The target was a transcriptional regulator of the LytR/AlgR family from Eubacteriales, possibly a single domain of it.

Target sequence: MKLICREGDVNLTKDNFVYAESELHYVSIWVLENDALQKYSLRITLDGLEKQITVSDIWRIHKSFLVNATYVKAIRRYGVNLTTGNILSVSRAKYNAIQQKYTEYNRKICK

Starting nanobody, numbered sequentially along its chain: QVQLQESGGGLVQAGGSLRLSCAASGNTFSVRHRGWYRQAPGKEREFVAAILGSGRTNYADSVKGRFTISRDNAKNTVYLQMNSLKPEDTAVYYCASLTRTYWGQGTQVTVSS

Co-folded model of the target and the binder:
């Protein structure tokens, strides 16, 4: 999936997309590139991005965060911990649903 | 095509140490970011540690200060040094790519009290 961003073009894959964050007028997409997280910004809503990304393992964990499930290492009340070391806020209303998605996802990838 | 092979598991008394190895063969670039997960009987598989191709590391809170993940790029091998082992560390330990697309078969670690 190719995106034209402020910083340049990026080819999103299910392996390099880590998370997206809504900012005032932009969405920031965090991509694992050259062994580090790189930021790419585009003028889109987080809702719009969510509809365009067809990878089934993308979770909306907060009004401001969209995460690739493959990078989730733990779900805590204070946030979603990623294997990259990031901690992202999770909405109180979404916590139980995201906990359930995480359990189901882990069972799928283990068997 | 890539394969991950764990080794180094076994039986150890509490307070002891073990070193696990995860050797990669085949398309090793696709698994340059690796991690360790563990699964105790009756429990969900949980994250233990990860290392990026750059050498940057990340640990579960339960193992920080006791476990160390490292890599040897020449051997395409990632290690988990486990010190101050507790009975709670008893599990099957799995090596996986960071994206969890590729898994090893697991190695049993048993810590007796």
């Amino acid at each position: 999936m190719k995106l034209i961003c402020r910083e340049g073009d990026v080819n999103l894959t299910k392996d390099n997309f880590v998370y997206a964050e809504s900012e005032l007028h932009y969405v920031s997409i965090w991509v694992l590139e050259n062994d580090a997280l790189q930021k790419y910004s585009l003028r889109i809503t987080l809702d719009g991005l969510e509809k365009q990304i067809t990878v089934s393992d993308i979770w909306r964990i907060h009004k401001s965060f969209l995460v690739n499930a493959t990078y989730v290492k733990a779900i805590r009340r204070y946030g979603v911990n990623l294997t990259t070391g990031n901690i992202l806020s999770v909405s109180r209303a979404k916590y139980n649903a995201i906990q359930q998605k995480y359990t189901e996802y882990n069972r799928k990838i283990c068997k | 095509q890539v394969q991950l092979q764990e080794s180094g598991g076994g039986l150890v008394q509490a307070g002891g140490s073990l070193r696990l190895s995860c050797a990669a063969s085949g398309n090793t670039f696709s698994v340059r970011h690796r991690g360790w997960y563990r699964q105790a009987p009756g429990k969900e598989r949980e994250f233990v540690a990860a290392i990026l191709g750059s050498g940057r590391t990340n640990y579960a809170d339960s193992v920080k200060g006791r476990f160390t993940i490292s890599r040897d790029n020449a051997k395409n091998t990632v290690y988990l040094q486990m010190n101050s082992l507790k009975p709670e560390d008893t599990a099957v330990y799995y090596c996986a790519s960071l994206t969890r697309t590729y898994w090893g078969q697991g190695t049993q670690v048993t810590v007796s009290s």

All structures and binding outcomes here are computed predictions, and none was measured in an experiment.

H33N, in the nanobody's CDR1, gave a poorer predicted binder than the starting design, which served as the first parent. His33 had rested against the target's Leu32 and Asp35, whereas the asparagine variant could not be placed on the target with confidence. Asparagine keeps some of histidine's hydrogen-bonding ability but lacks its flat ring, so the loss of that packing surface may have been the cost.

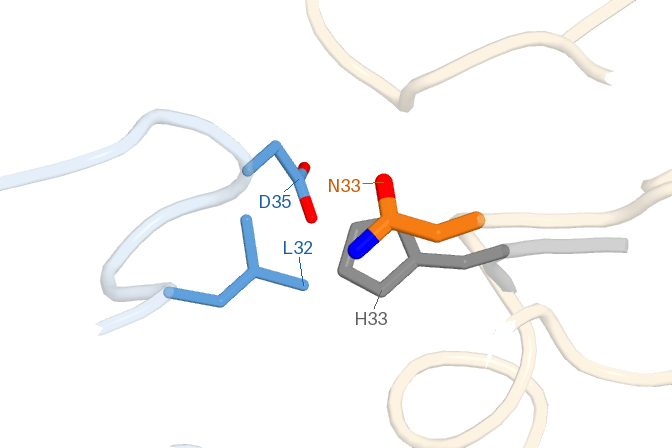
H33N beside the target's Leu32 and Asp35, with the old side chain in gray, the new one in orange and target residues in blue. These views use one predicted model apiece and draw its polar contacts as dashes; some don't hold up in repeat predictions, and the text doesn't count them.

L98K, in CDR3, produced a far poorer predicted binder than the parent. Leu98 had packed against Tyr71 in a helix of the target, and with lysine there was no reliable model of the complex. A greasy, branched side chain suits the face of an aromatic ring. Lysine is longer and ends in a charge that prefers water, which probably made it a poor fit for this spot.

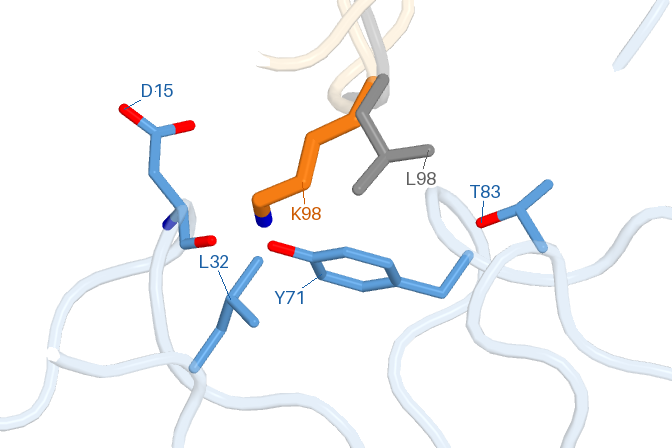
L98K, overlaid on the parent's pose, with the target's Asp15, Leu32, Tyr71 and Thr83.

With H33V, the nanobody was a poorer predicted binder than the parent. The histidine's contacts with the target's Leu32 and Asp35 gave way to an uncertain binding position. Valine is hydrophobic but short, and it offers no polar group to a neighboring aspartate. Since neither a small polar nor a small nonpolar residue had matched histidine, the site seemed to favor the ring's combination of reach and polarity.

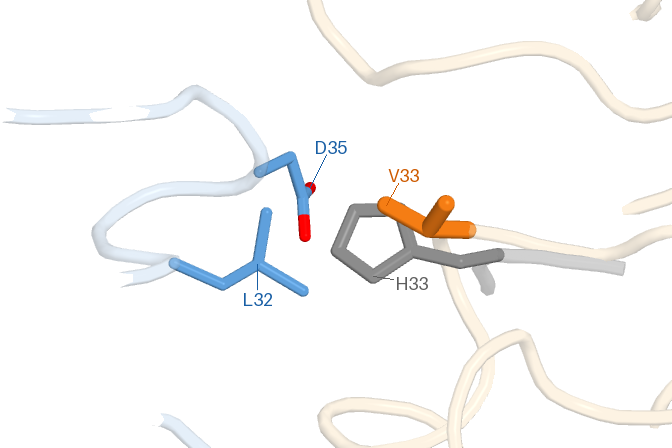
H33V next to the target's Leu32 and Asp35.

The CDR3 swap R100Y made a much poorer predicted binder. In the parent, Arg100 hydrogen-bonded to the backbone of the target's Ala69 and Thr70 and to Asn106, while lying against Thr70, Tyr105 and Ile109, all in helices. The tyrosine variant had no trustworthy pose. Arginine carries several hydrogen-bond donors at the end of a flexible stalk, an arrangement that a stiff ring with a single hydroxyl was unlikely to reproduce.

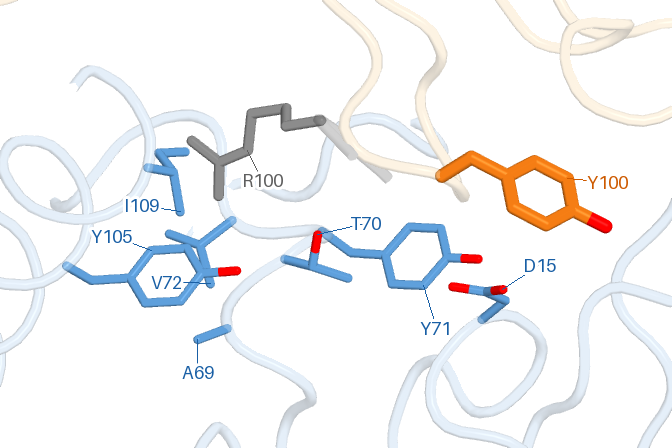
R100Y, superimposed on the parent's pose, among target residues including Ala69, Thr70, Tyr105 and Ile109.

N58V, in CDR2, yielded a better predicted binder and became the parent. Asn58 had formed hydrogen bonds with the target's Lys73 and the backbone of Thr83. Valine gave these up and nestled against the target's Lys73, Thr83, Thr84 and Gly85. Elsewhere on the nanobody, Arg56 gained a hydrogen bond to the backbone of the target's Thr84, and framework Trp103 met the target's Cys110. Lysine and threonine have nonpolar carbon surfaces despite being polar residues, and covering these was apparently worth more than hydrogen bonds that water could also supply.

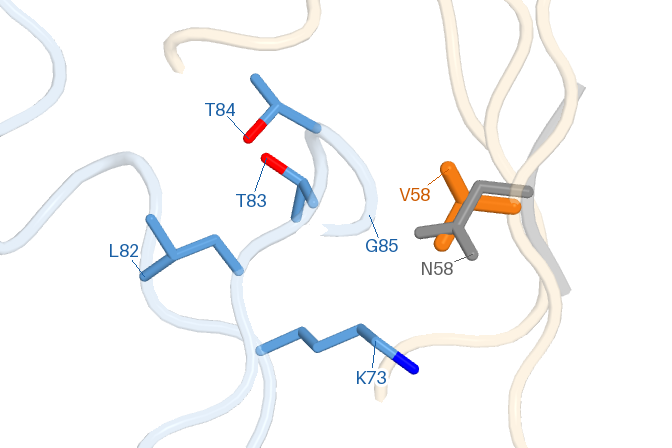
N58V with the target's Lys73 and the stretch from Leu82 to Gly85.

R56K+L98I, spanning CDR2 and CDR3, was a better predicted binder than the Val58 parent, and both swaps were carried forward. Lys56 kept the arginine's hydrogen bond to the backbone of the target's Thr84. Ile98 packed on the target's Tyr71 and Thr83, just as leucine had in that parent. With the partners unchanged, the contacts did not explain the gain, and neither swap could be credited alone.

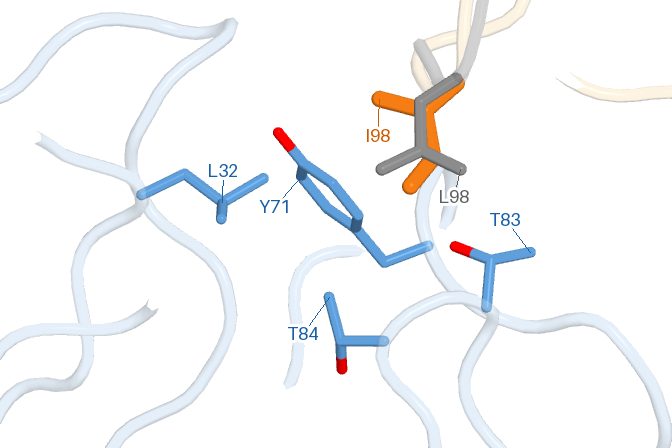
The L98I swap with the target's Leu32, Tyr71, Thr83 and Thr84.

Reverting with V58N gave a poorer predicted binder, so valine stayed. Asparagine recovered its hydrogen bonds to the target's Lys73 and the Thr83 backbone and still touched Gly85, but it lost valine's broader packing over Lys73, Thr83 and Thr84. The backbone of the nanobody's Tyr59 also picked up a hydrogen bond to the target's Lys73. The added polar contacts did not compensate, which supported the idea that this patch preferred a compact nonpolar group.

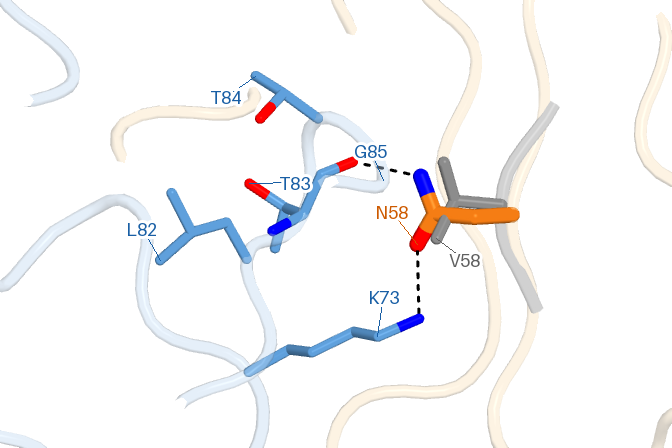
V58N facing the target's Lys73, Thr83, Thr84 and Gly85.

G53Y, in CDR2, left the nanobody a far poorer predicted binder than the parent. Gly53 had only grazed Asp35 in a target loop, yet with tyrosine the complex could not be modelled confidently. Glycine takes up almost no room and allows backbone angles that other residues resist. A large ring may therefore have crowded the target's loop or reshaped CDR2 itself.

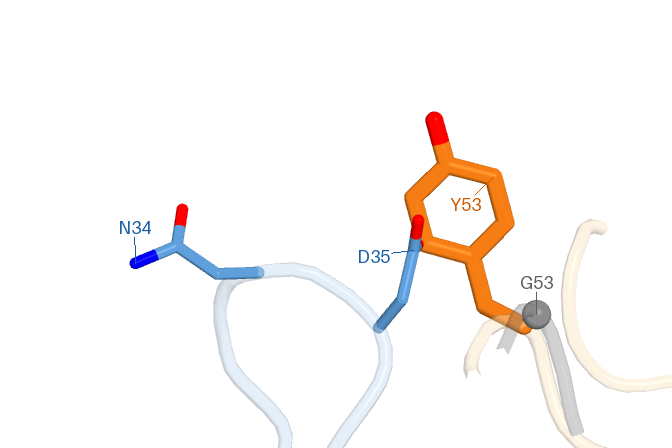
G53Y, laid over the parent's pose, near the target's Asn34 and Asp35.

I98V also had a large effect, giving a much poorer predicted binder. Ile98 had packed against the target's Tyr71 and Thr83, while valine merely brushed those residues and Thr70. Valine has the same branching as isoleucine but is a carbon shorter. Taken with the lysine result, this suggested that position 98 needed both nonpolar character and enough length to reach the target, as leucine and isoleucine had.

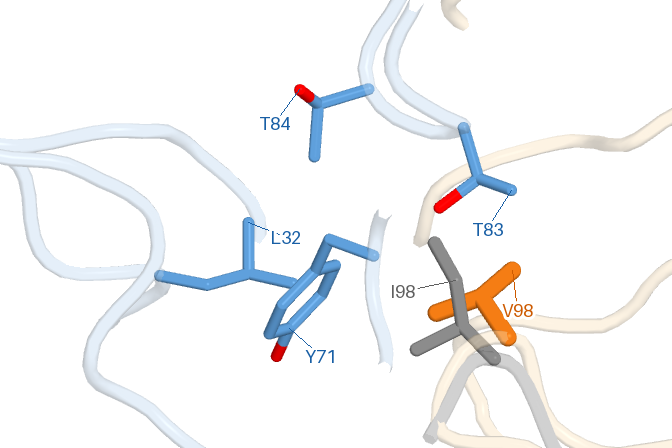
I98V shown with the target's Leu32, Tyr71, Thr83 and Thr84.

T99A, in CDR3, made a better predicted binder, which took over as the parent. Thr99 had packed on the target's Asp15 and Thr70. Alanine packed on Asp15 and Tyr71 and preserved the hydrogen bond from its own backbone to Thr70. Other nanobody residues gained hydrogen bonds too: His33 to the backbone of the target's Asn34, the Tyr59 backbone to the target's Lys73, and Arg100 a further one to the target's Thr70. Because position 99 bonded through its main chain, the threonine hydroxyl was probably dispensable, and a smaller side chain may have let the loop settle more closely.

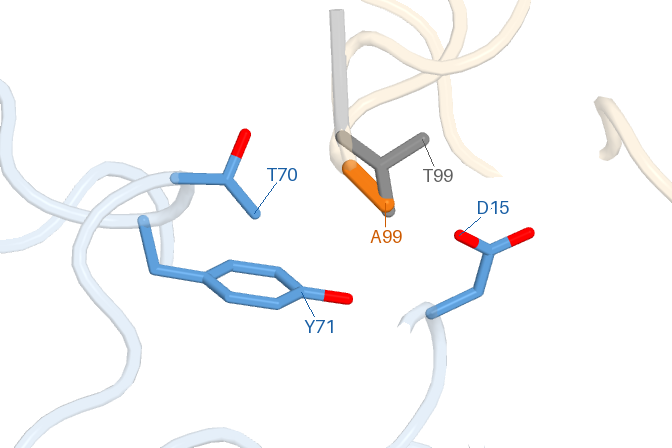
T99A alongside the target's Asp15, Thr70 and Tyr71.

The pair S54A+R100K was a far poorer predicted binder than the new parent. Ser54, in CDR2, had lain against the target's Asp35 and shared a backbone-to-backbone hydrogen bond with it. Arg100 had been bonded to the target's Ala69, Thr70 and Asn106 and had packed on Thr70 and Ile109. No dependable pose emerged for the variant. Lysine retains the charge but not arginine's broad, flat array of donors, making it a plausible cause, although the loss of the serine hydroxyl could not be ruled out.

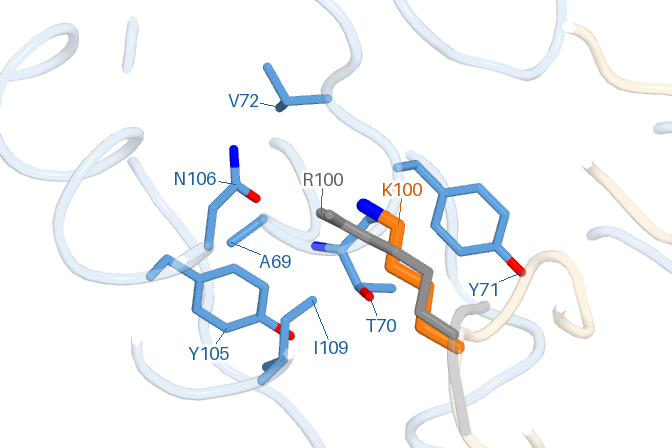
The R100K swap, overlaid on the parent's pose, with target residues including Ala69, Thr70, Asn106 and Ile109.

R32L, in CDR1, resulted in a much poorer predicted binder. The nanobody's Arg32, which had formed a salt bridge with the target's Asp35 in the starting design, packed on the target's Asn34 in this parent and hydrogen-bonded to its backbone. Leucine made no lasting contact with the target, and the nanobody's Ser54 also lost its packing on Asp35. This polar, acidic loop of the target seemed to call for a long hydrogen-bond donor, and removing it may have loosened the neighboring CDR2 as well.

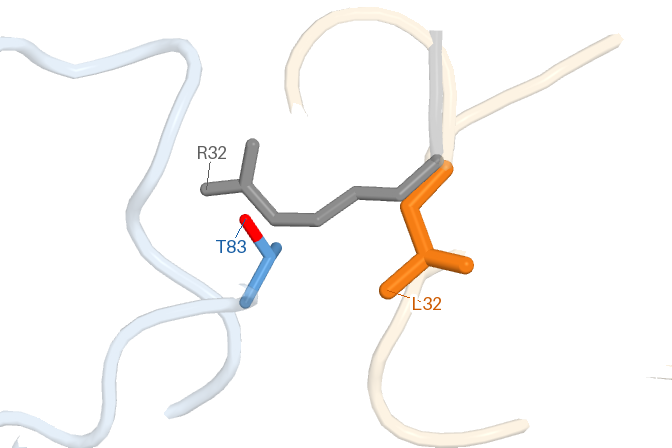
R32L, with the parent laid onto the variant's pose and the target's Thr83 drawn.

Y59H, in CDR2, was about as good a predicted binder as the parent, which was retained. Tyr59 had hydrogen-bonded to the target's Lys73 through its backbone, and histidine made only a glancing contact with that lysine. The tyrosine ring had no target contact to lose, which may explain the tolerance. The backbone bond had come and gone in earlier variants and was probably a minor contributor.

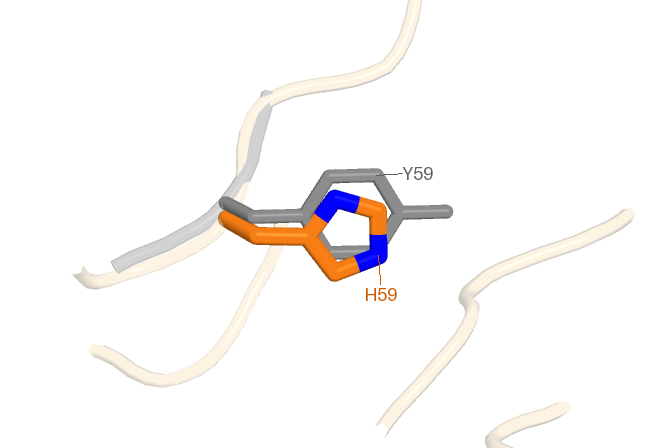
Y59H, with no target residue near enough to be drawn.

Combining V58N+I98V gave a far poorer predicted binder than the parent. Asn58 again traded most of valine's packing for hydrogen bonds to the target's Lys73 and Thr83 backbone. Val98 formed a backbone hydrogen bond to the target's Thr83 in place of isoleucine's packing on Tyr71 and Thr83. The nanobody's Arg100 gained a bond to the backbone of the target's Val72 but lost one to Thr70, and its Thr101 came against the target's Asp15. The nanobody's Lys56 and Tyr59 lost their bonds to the target's Thr84 and Lys73, respectively. Each swap had already been unfavorable alone in the previous parent, so both likely contributed, with new polar contacts again failing to replace close packing.

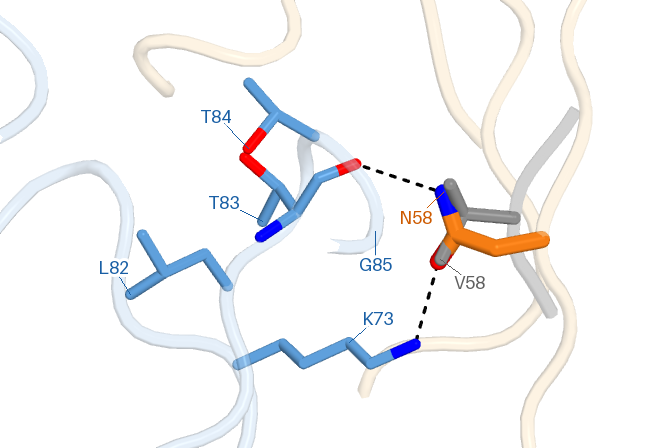
The V58N swap amid the target's Lys73, Leu82, Thr83, Thr84 and Gly85.

With V58M, the result was a much poorer predicted binder. Valine's fit against the target's Lys73 and Thr83 to Gly85 was replaced by a complex too uncertain to interpret. Methionine is also nonpolar, so hydrophobicity alone was evidently not enough. The shorter asparagine had at least kept a defined pose, suggesting that the site had little room for a long, flexible chain.

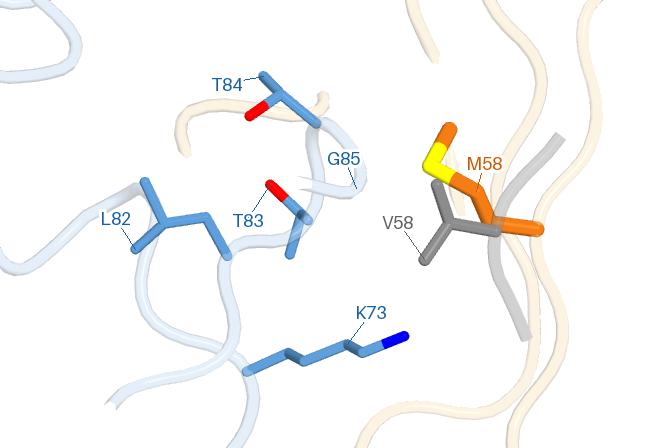
V58M beside the target's Lys73, Thr83, Thr84 and Gly85.

L52F+S54T, both in CDR2, made a far poorer predicted binder. In the parent, Leu52 had lightly touched the target's Asp35, and Ser54 had packed on it and bonded to its backbone. The variant found no convincing position on the target. Both swaps added bulk near the same target loop, so crowding was a reasonable guess, but their effects could not be separated.

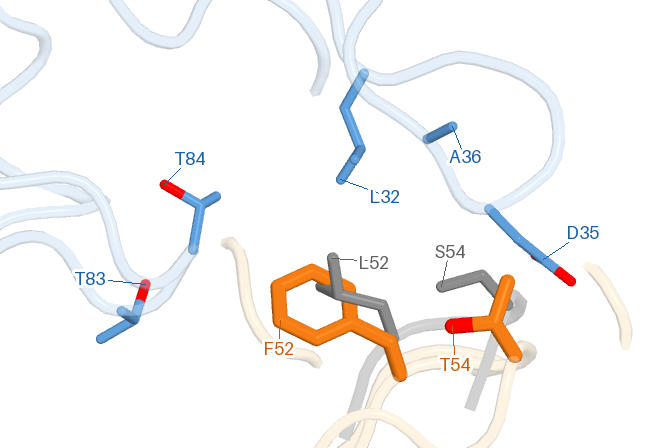
L52F+S54T with the target's Leu32, Asp35, Ala36, Thr83 and Thr84.

The variant S54I+A99V was a much poorer predicted binder than the parent. Ser54 had held the target's Asp35, and Ala99 had sat against the target's Asp15 and Tyr71 while bonding to Thr70 through its backbone. After the swaps, the binding mode could not be resolved. Each placed a larger, branched side chain where the main chain approached the target closely. Valine resembles threonine in shape, so a cost at position 99 would agree with the earlier gain from alanine, though either swap could have been responsible.

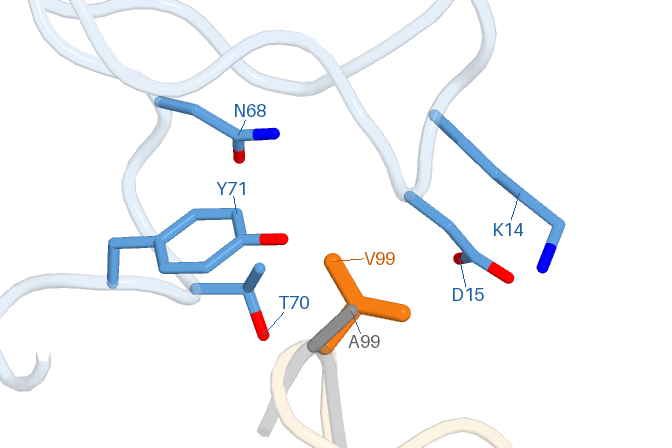
The A99V swap, superimposed on the parent's pose, with the target's Lys14, Asp15, Asn68, Thr70 and Tyr71.

R32V+L52I, in CDR1 and CDR2, gave a far poorer predicted binder. Val32 only skimmed the target's Asn34, where arginine had packed and hydrogen-bonded. Ile52 remained marginal like the leucine before it, grazing the target's Asp35 and Ala36. The nanobody's His33 now packed on the target's Asn34 but lost its bond to that residue's backbone, and both His33 and Ser54 lost their packing on the target's Asp35. Since R32L alone had been very costly, removal of the arginine was the likelier cause, although L52I was never tested separately.

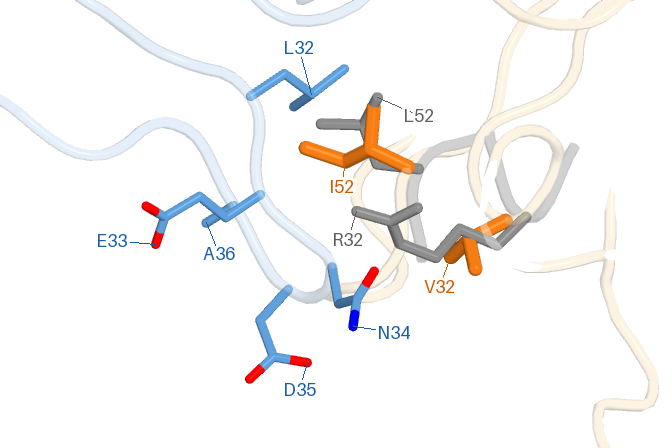
R32V+L52I along the target's Leu32, Glu33, Asn34, Asp35 and Ala36.

The best design overall carried R56K+N58V+L98I+T99A. It was a far better predicted binder than the starting nanobody, and its interface was modelled with confidence.

Final sequence: QVQLQESGGGLVQAGGSLRLSCAASGNTFSVRHRGWYRQAPGKEREFVAAILGSGKTVYADSVKGRFTISRDNAKNTVYLQMNSLKPEDTAVYYCASIARTYWGQGTQVTVSS

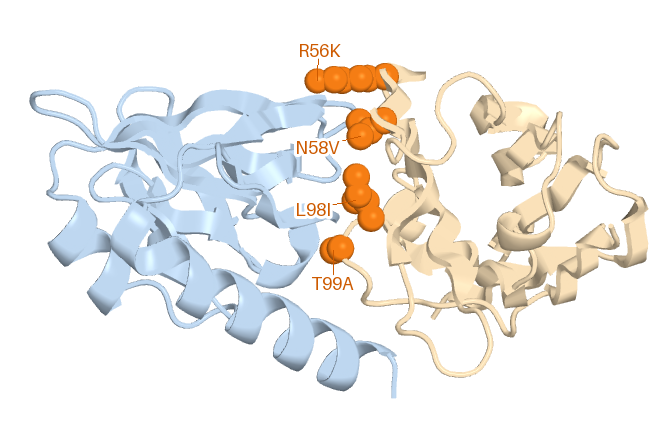
The whole final complex, with the target in pale blue, the nanobody in pale orange and the side chains that differ from the start as orange spheres.

Taken together, the predictions favored nonpolar side chains of closely matched size around the target's Thr83. Nanobody position 58 did best with compact valine against the target's Lys73 and Thr83 to Gly85, while position 98 needed the reach of isoleucine or leucine to meet the target's Tyr71 and Thr83. Beside it, small alanine was preferred at position 99. The favored polar anchors were the nanobody's Arg100, at the target's Ala69, Thr70 and Asn106, and its Arg32 and His33, at the target's Asn34 and Asp35. Gly53 was best left alone, as perhaps was Ser54, which was only changed in pairs. Lysine or arginine at position 56 could reach the target's Thr84 backbone, and position 59 tolerated histidine.

Other contacts in the final model went untested. The nanobody's Glu44 and Asp61 formed salt bridges with the target's Arg107 and Arg76, respectively, and its Thr101 bonded to the target's Lys14 and Asp15. Its Phe47 packed on the target's Lys73 and Thr83, and its Arg45 and Trp103 on the target's Cys110. Among the positions that were explored, the predictions argued against a charged or shortened side chain at 98, a polar or long one at 58, added bulk in CDR2 near the target's Asp35, and replacing Arg32, His33 or Arg100 of the nanobody.